Scientist: The target is a MarR family winged helix-turn-helix transcriptional regulator from Pseudomonadota.

Target sequence: MPNQNRTPTRREVGQQLSFALYSAANRMARLHKPLLEPFGLTFPQYLVMLELFSAAPRAVGDLGTKLGMDTGTITPLLKRLELLGVATRTRDRTDERRVLVALSATGEALRHELWG

Starting antibody Fv: VH: EVQLQESGPSLVKPSQTLSLTCSVTGDSDTRNVVSWIRKFPGNKLEYMGYIVIFDRTDYHPSLKSRISITRDTSKNQHYLQLSSVTTEDTATYYCANLELDYWGEGTLVTVSA VL: DIVLTQSPATLSVTPGDSVSLSCRASQSIDKDLHWYQQKSHESPRLLIKYASTLVSGIPSRFSGSGSGTDFTLSINSVETEDFGMYFCQQDEGLPFTFGGGTKLEIK

Here is the predicted structure of the unmutated complex.
């Protein structure tokens, strides 16, 4: 919380950058809403789809790391994509702690709608 | 915040088709994908089915021959039709989002001669 | 279909008592088990998602535990507004199914 009227401290600069990043992220989400609404997708789910278009199958942990999401955050997002029929989750037979995410045929069809 | 509201007749005769509408307002993430659930007398809940992208549907196997779930995304409305109803279809009918964390108020439909 | 068996069917308690409600699945559903409360003339209300995650706005006296086939909803110090029906629901496999419910009623 800035209380200085002199050269900004490192903390004050970090707060300004944080606000800028927050605003940019919200603007990006708002710009994508008309694209995503027909499919019932949120912006974070759209980002997951983009990663899967880039490379699938992917381990849930790898997706989480790439997108900066822990397991508790990404698991519900993947559950939604699976319920929509655009992704599948399969337990890795060689390591039962690993779950692999792949695109379904319906998910692949979204490529042209979302990567346009 | 999302709001869902069921509407339709409260009384349907046996062998007729039960038709309900779910109107969705608020959060656009939910407007295009909806689930239908019913609660029987005696407090038994049954998931009936849903509609998602490209109008893909999934129906409870016991209802598959009689159920139709459709939508009109321009009106933010979803429709449930259940044909050939019997008194065993008497229930409170709910619409909800796909994850089932937002529910409509429910509407009681009685099937009676 | 994945069958969810809830027990007991009815719990009669005095406000202030602590209770546990059981939900048992016919096969492993990992943590894809959710708990709902439904009071008379109201819609179901989500309390706990993914076995143990308390939903925002739900009082902390509610908690959930379990994975695989055996799940528990606990209410620490029941309050008068807690009386009603409690349902478990799974979404690990289609069709999604609900348990038969536990009625929590005043003694």

Colleague: The structures and binding outcomes are all computational estimates, and none has been measured.

Scientist: Numbering each chain sequentially, the first mutation is light Glu92Arg, in CDR-L3, where the glutamate only grazes target Lys79. What does reversing its charge do?

Colleague: The design is expected to be a stronger binder and becomes the running best. The arginine also just grazes Lys79, while heavy Phe54 gains contact with target Ala109. The local contacts don't explain the gain.

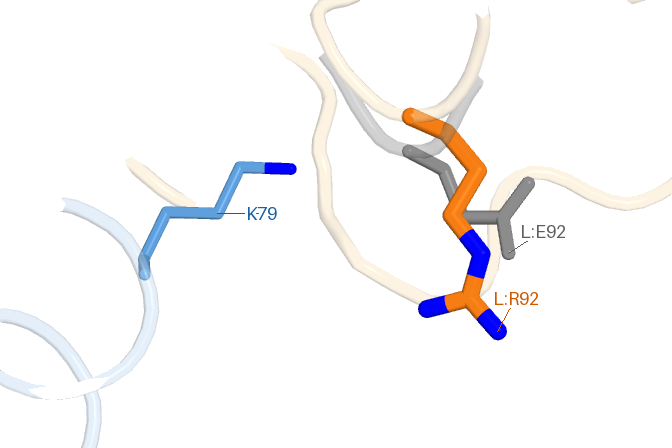
Light Glu92Arg near target Lys79, with the old side chain gray, the new one orange and target residues blue. Each close-up shows one of several predicted models, with close polar atoms joined by dashes; the description keeps to bonds found in a majority of the models.

Scientist: Heavy Val33, in CDR-H1, rests against target Leu84. What about Val33His?

Colleague: That is expected to be a much weaker binder, so valine stays. No reliable pose emerges. The larger, more polar ring may fit poorly in the site as it stands.

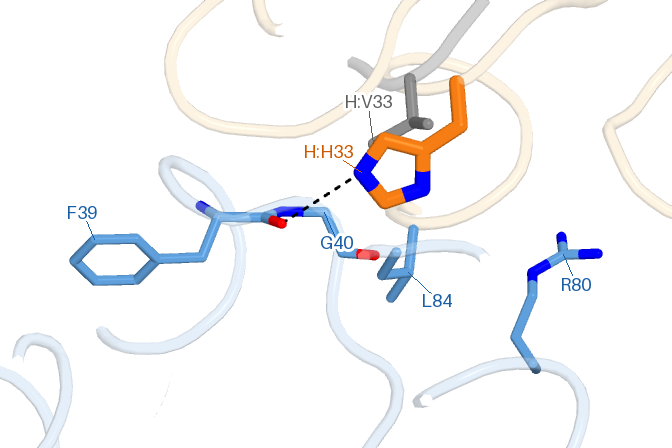
Heavy Val33His with target Phe39, Gly40, Arg80 and Leu84.

Scientist: What happens with heavy Thr30Ile and Phe54Arg together?

Colleague: Thr30 brushes target Arg80, and Phe54, in CDR-H2, lies against target Phe39, Thr106, Ala109, Leu110 and Glu113. The pair is expected to give a weaker binder and is dropped. Arg54 forms a salt bridge with Glu113, but Ile30 has no stable contact, and CDR-H1 loses packing on target Pro38 and Thr42. The bridge may not repay the lost packing, though either mutation could be responsible.

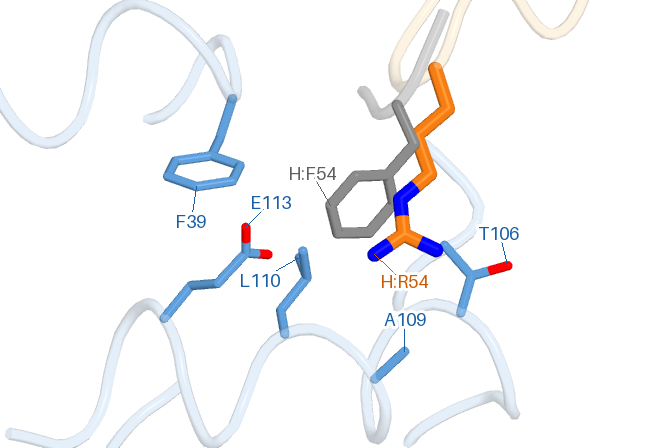
Heavy Phe54Arg with target Phe39, Thr106, Ala109, Leu110 and Glu113.

Scientist: Heavy Arg56 hydrogen-bonds to the backbone of target Leu84, and light Asp32 forms a salt bridge with target Lys79. How do heavy Arg56Leu and light Asp32Tyr fare?

Colleague: A much weaker binder is expected, and neither is kept. The complex can't be placed with confidence. Leucine's side chain cannot hydrogen-bond and tyrosine lacks the negative charge, so two polar links are probably lost.

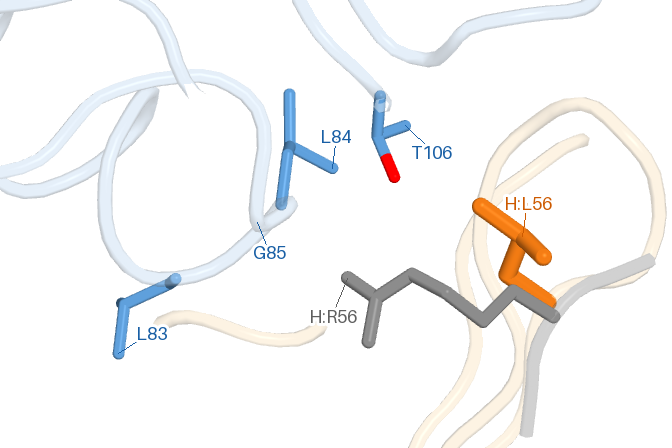
Heavy Arg56Leu laid onto the earlier design's pose, with target Leu83, Leu84, Gly85 and Thr106.

Scientist: And heavy Asp27Glu with light Asp91Glu?

Colleague: Heavy Asp27 pairs with target Lys33. Light Asp91 holds target Lys79 through a salt bridge, packing and a backbone hydrogen bond. This design is expected to be a much weaker binder, so both aspartates remain. There is no dependable pose, but since the charges are preserved, the extra length at one or both sites may be the trouble.

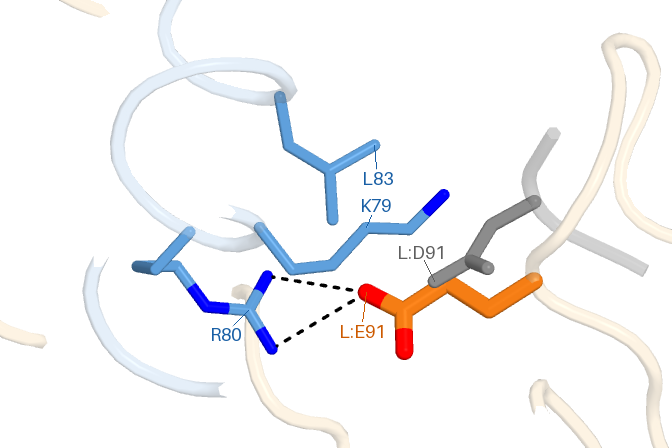
Light Asp91Glu with target Lys79, Arg80 and Leu83.

Scientist: Heavy Val34 has no stable target contact, while heavy Ile53 sits against target Phe39, Val86, Thr106 and Leu110. What do Val34Leu and Ile53Phe do?

Colleague: They are expected to make a stronger binder, and both enter the running best. Phe53 keeps those partners and adds target Leu84, although neighbouring heavy Phe54 loses some packing. The larger ring plausibly fills this hydrophobic patch better. Leu34 still makes no lasting contact, but could contribute indirectly.

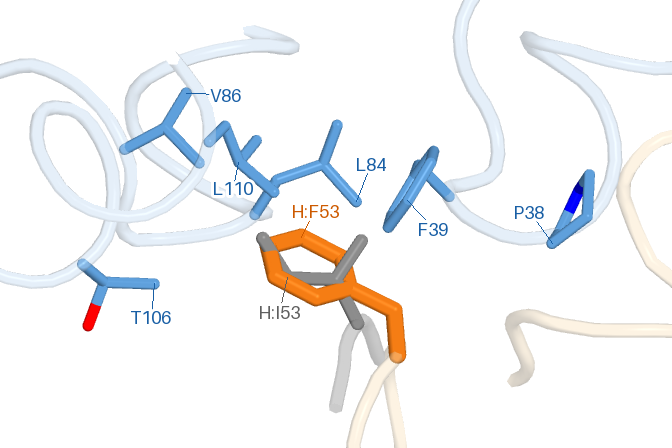
Heavy Ile53Phe with target Pro38, Phe39, Leu84, Val86, Thr106 and Leu110.

Scientist: With that ring spread across the patch, what about heavy Phe53Thr?

Colleague: It is expected to be a much weaker binder, so phenylalanine stays. Threonine reaches only target Phe39, and heavy Arg56 and Leu98 lose packing on target Thr106 and Leu84, respectively. A small polar side chain apparently leaves too much of the patch uncovered.

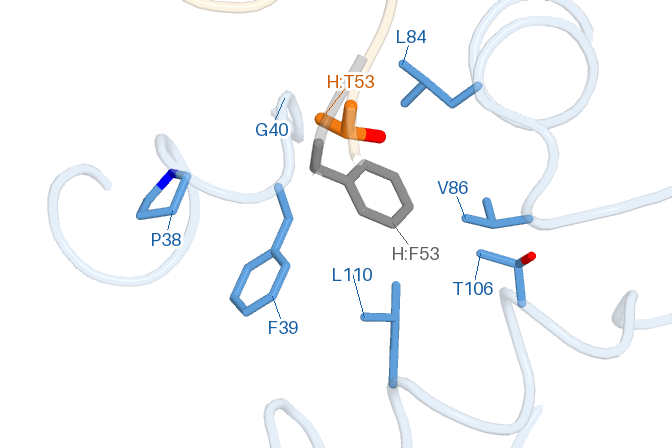
Heavy Phe53Thr with target residues including Phe39, Leu84, Val86 and Leu110.

Scientist: Light Asp32, in CDR-L1, still pairs with target Lys79. How does Asp32Asn do?

Colleague: The expectation is a much weaker binder, with no trustworthy pose, and aspartate is retained. Asparagine is about the same size but neutral, which suggests that the negative charge facing Lys79 is what matters.

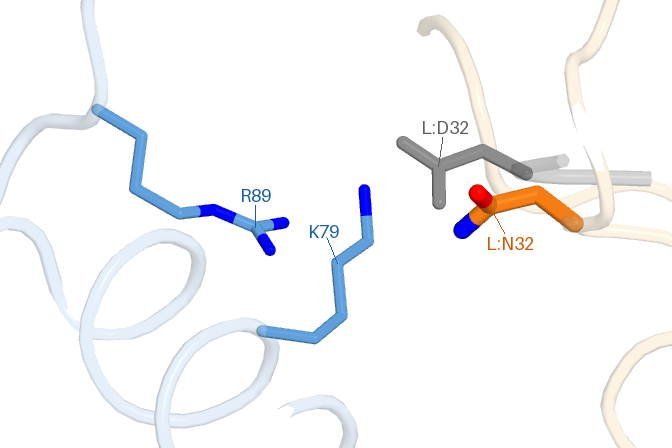
Light Asp32Asn with target Lys79 and Arg89.

Scientist: Heavy Ser28 now has no consistent partner, and heavy Val52 leans on target Leu84. What comes of Ser28Asp with Val52Ser?

Colleague: That design is expected to be a weaker binder and is set aside. Asp28 gains a backbone hydrogen bond with target Glu37, and Ser52 still meets Leu84, but light Asp30 loses its salt bridge to target Arg91. Serine may suit the leucine less well, or the new acid may be unwelcome near Glu37.

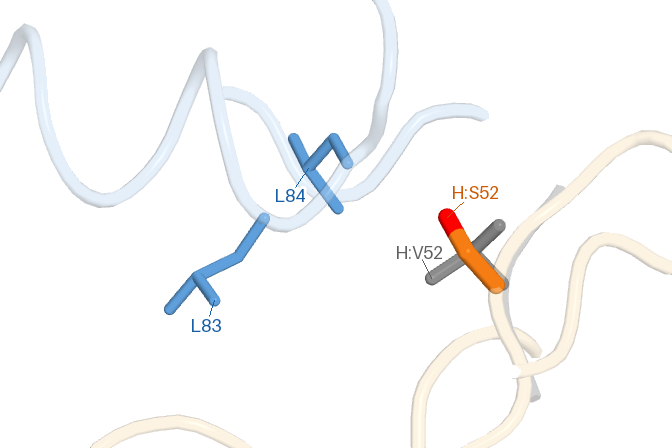
Heavy Val52Ser with target Leu83 and Leu84.

Scientist: What about heavy Asp29Asn and Arg56Met?

Colleague: Asp29 lies against target Arg80 and forms a salt bridge with it. Arg56 bonds to the backbone of target Leu84 and touches target Thr106. A much weaker binder is expected, so the running best stands. Asn29 manages a hydrogen bond to Arg80, and Met56 keeps only the Thr106 contact. Losing the charge pair, the backbone bond or both probably explains it.

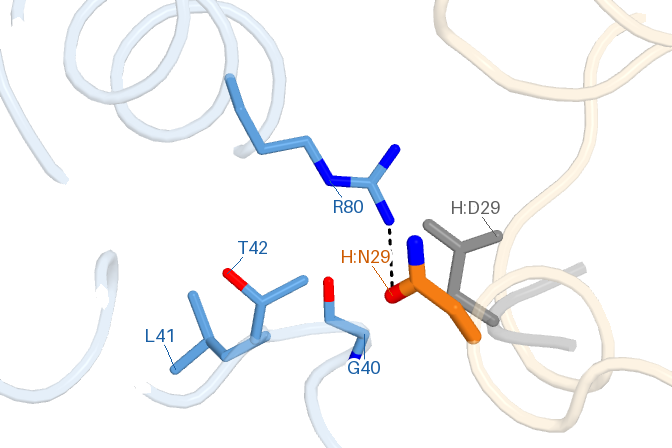
Heavy Asp29Asn with target Gly40, Leu41, Thr42 and Arg80.

Scientist: Heavy Glu99, in CDR-H3, pairs with target Arg80 and touches Leu83, while light Tyr50 rests on target Pro76 and Lys79. How do heavy Glu99Lys and light Tyr50Leu turn out?

Colleague: They are expected to yield a much weaker binder and are discarded. The pose is uncertain, but lysine would put a positive charge opposite Arg80, and leucine would remove a broad aromatic surface.

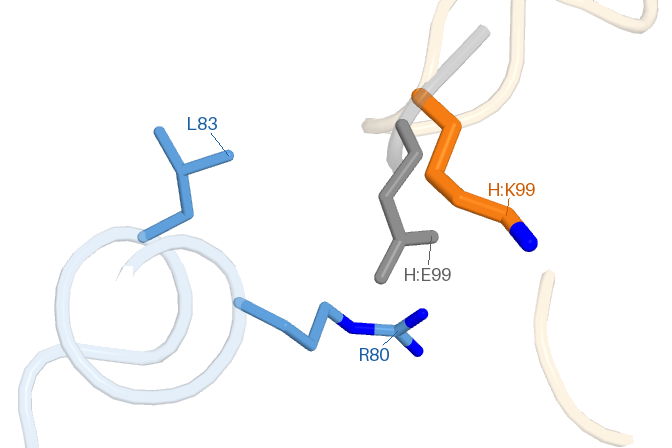
Heavy Glu99Lys with target Arg80 and Leu83.

Scientist: Heavy Asp27 bridges to target Lys33 but also lies near the like charge of target Glu37. What does Asp27Thr do?

Colleague: Predicted binding is about the same, and aspartate stays. Threonine only skims Lys33. Losing an attraction and a repulsion together may roughly cancel out.

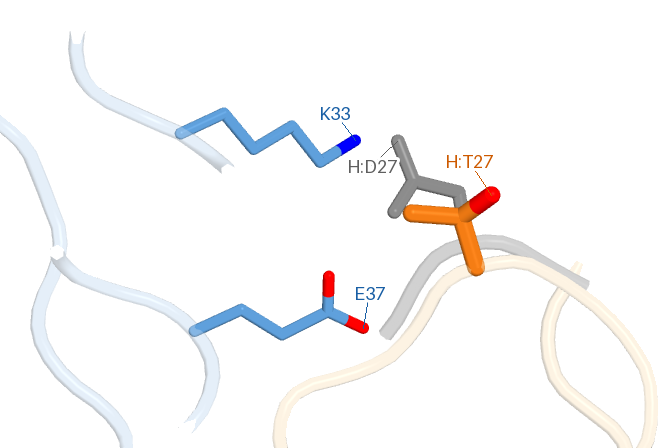
Heavy Asp27Thr with target Lys33 and Glu37.

Scientist: What if heavy Val33His and Phe54Arg are combined on the running best?

Colleague: Here Val33 only brushes target Phe39, Gly40, Arg80 and Leu84, while Phe54 lies against target Phe39 and Leu110. The design is expected to be a stronger binder, and both mutations are carried forward. His33 hydrogen-bonds to the backbone of Phe39 and Gly40 and nestles against Gly40 and Leu84. Arg54 pairs with target Glu113. Heavy Ser28 gains a hydrogen bond to target Glu37, while heavy Asp27 loses both its charge interactions.

Scientist: Yet each appears earlier in a design predicted to be weaker. Why the difference?

Colleague: They now have each other, along with heavy Leu34 and Phe53, and Thr30Ile is absent. Those surroundings may let histidine reach the target backbone, though no design isolates which change matters.

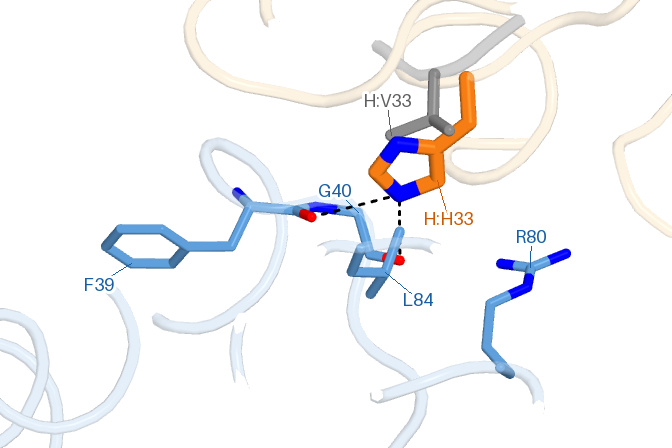
Heavy Val33His with target Phe39, Gly40, Arg80 and Leu84.

Scientist: Light Gly93 makes no lasting contact with the target. And Gly93Pro?

Colleague: It is expected to be a comparable binder and isn't adopted. Proline finds no partner either. Light Asp30 regains its bridge to target Arg91, while light Arg92 approaches the like charge of target Arg89. The loop seems to tolerate a stiffer residue.

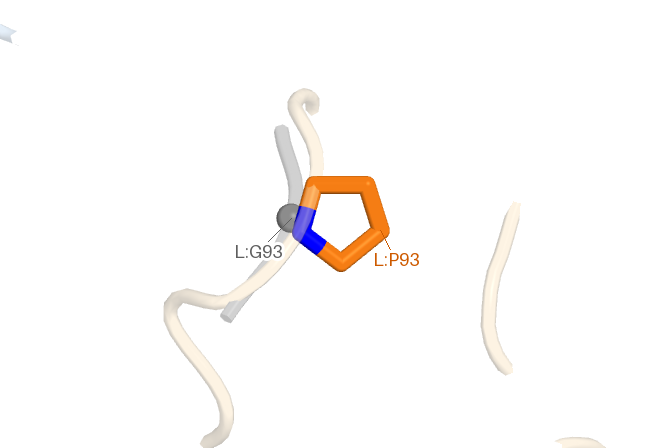
Light Gly93Pro, with no target residue close enough to be drawn.

Scientist: Light Lys31 has no regular partner, and light Arg92 sits near target Arg91. What about Lys31Thr with Arg92Asp?

Colleague: Expected binding hardly changes, so neither is kept. Thr31 remains unengaged, and Asp92 just grazes target Lys79. That argues against position 92 needing a positive charge.

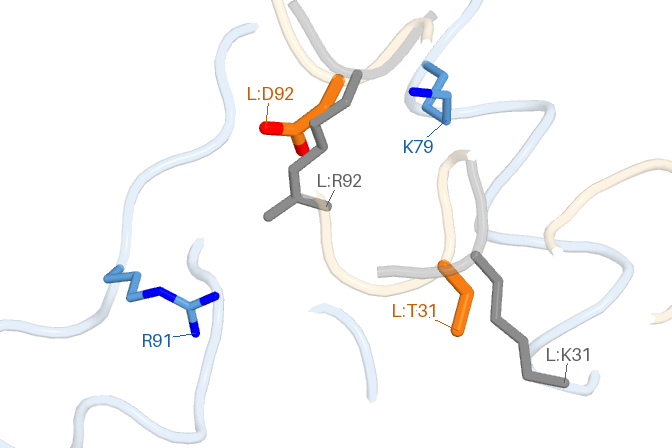
Light Arg92Asp and Lys31Thr with target Lys79 and Arg91.

Scientist: Heavy Arg54 pairs with target Glu113, and heavy Leu98 presses against target Arg80 and Leu83. How do Arg54Asp and Leu98Glu fare?

Colleague: The result is expected to be a much weaker binder and is dropped. No pose is convincing. Asp54 would probably repel Glu113, and Glu98 would bring a charge into a spot suited to nonpolar packing.

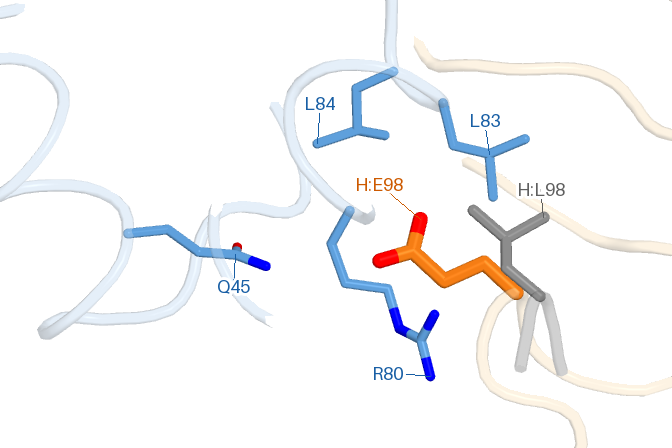
Heavy Leu98Glu with target Gln45, Arg80, Leu83 and Leu84.

Scientist: From those same contacts, what about heavy Arg54Thr and Leu98Asp?

Colleague: Again a much weaker binder is expected, and the running best holds. Thr54 only brushes target Thr106, and Asp98 trades its packing for a backbone hydrogen bond with target Arg80. Salt bridges appear elsewhere, but heavy Asp29 loses its bridge to Arg80, and heavy His33 its bond to target Phe39. The new polar contacts apparently can't replace what is lost.

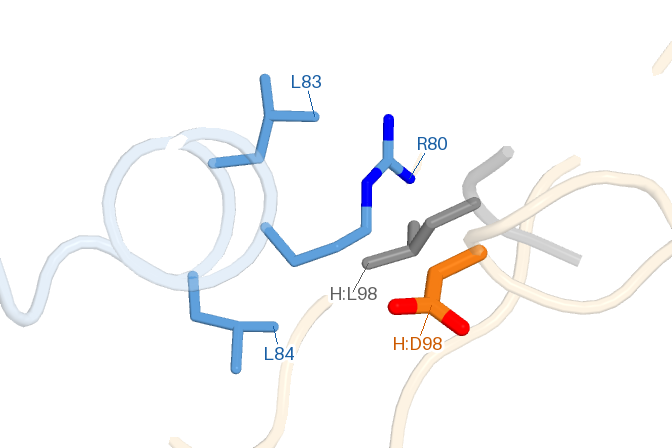
Heavy Leu98Asp with target Arg80, Leu83 and Leu84.

Scientist: Heavy Ser28 hydrogen-bonds to target Glu37, and light Phe96 rests on target Leu83. What do heavy Ser28Arg and light Phe96Tyr do?

Colleague: The design is expected to be a similar binder and isn't carried forward. Arg28 lies against Glu37, forms a salt bridge with it and bonds to the backbone of target Leu41, while Tyr96 scarcely reaches Leu83. A gain at one site may offset a loss at the other.

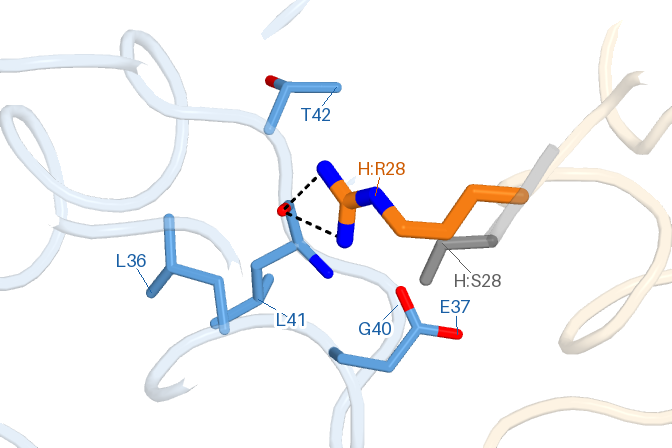
Heavy Ser28Arg with target Leu36, Glu37, Gly40, Leu41 and Thr42.

Scientist: Which design is best overall?

Colleague: The one with light Glu92Arg and heavy Val33His, Val34Leu, Ile53Phe and Phe54Arg. It is expected to be a much stronger binder than the start, and its interface is modelled with confidence.

Its sequence: VH: EVQLQESGPSLVKPSQTLSLTCSVTGDSDTRNHLSWIRKFPGNKLEYMGYIVFRDRTDYHPSLKSRISITRDTSKNQHYLQLSSVTTEDTATYYCANLELDYWGEGTLVTVSA VL: DIVLTQSPATLSVTPGDSVSLSCRASQSIDKDLHWYQQKSHESPRLLIKYASTLVSGIPSRFSGSGSGTDFTLSINSVETEDFGMYFCQQDRGLPFTFGGGTKLEIK

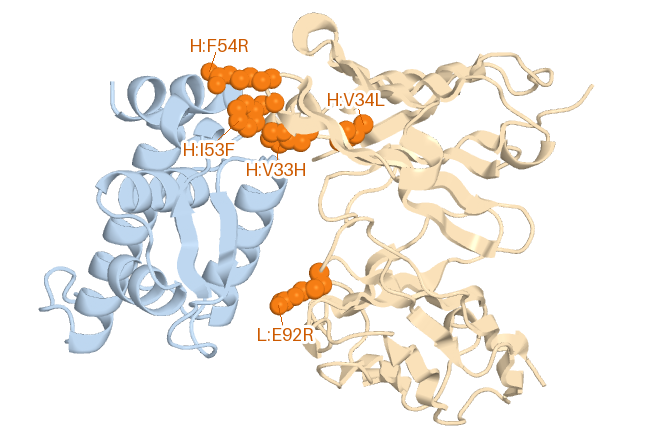
The whole final complex, target pale blue and binder pale orange, with side chains that differ from the start as orange spheres.

Scientist: So what does this target want from a binder?

Colleague: The predictions favor a hydrophobic centre ringed by matched charges. Heavy 53 suits a large nonpolar side chain, such as phenylalanine, against target Phe39, Leu84, Val86 and Leu110. Heavy Val52, heavy Leu98 and light Phe96 cover target Leu83 and Leu84. Around them, the favored designs keep light Asp32 and Asp91 facing target Lys79, heavy Asp29 and Glu99 facing target Arg80, and heavy Arg56 bonded to the target backbone. Heavy His33 and Arg54 add backbone bonds and a bridge to target Glu113, but are favored only in the design combining them with Leu34 and Phe53.

The clearest things to avoid are a small polar residue at heavy 53 and a neutral one at light 32. Paired mutations also argue, less directly, against acids at heavy 98, replacing heavy Arg56, and altering the charge or length of the acids facing Lys79 and Arg80.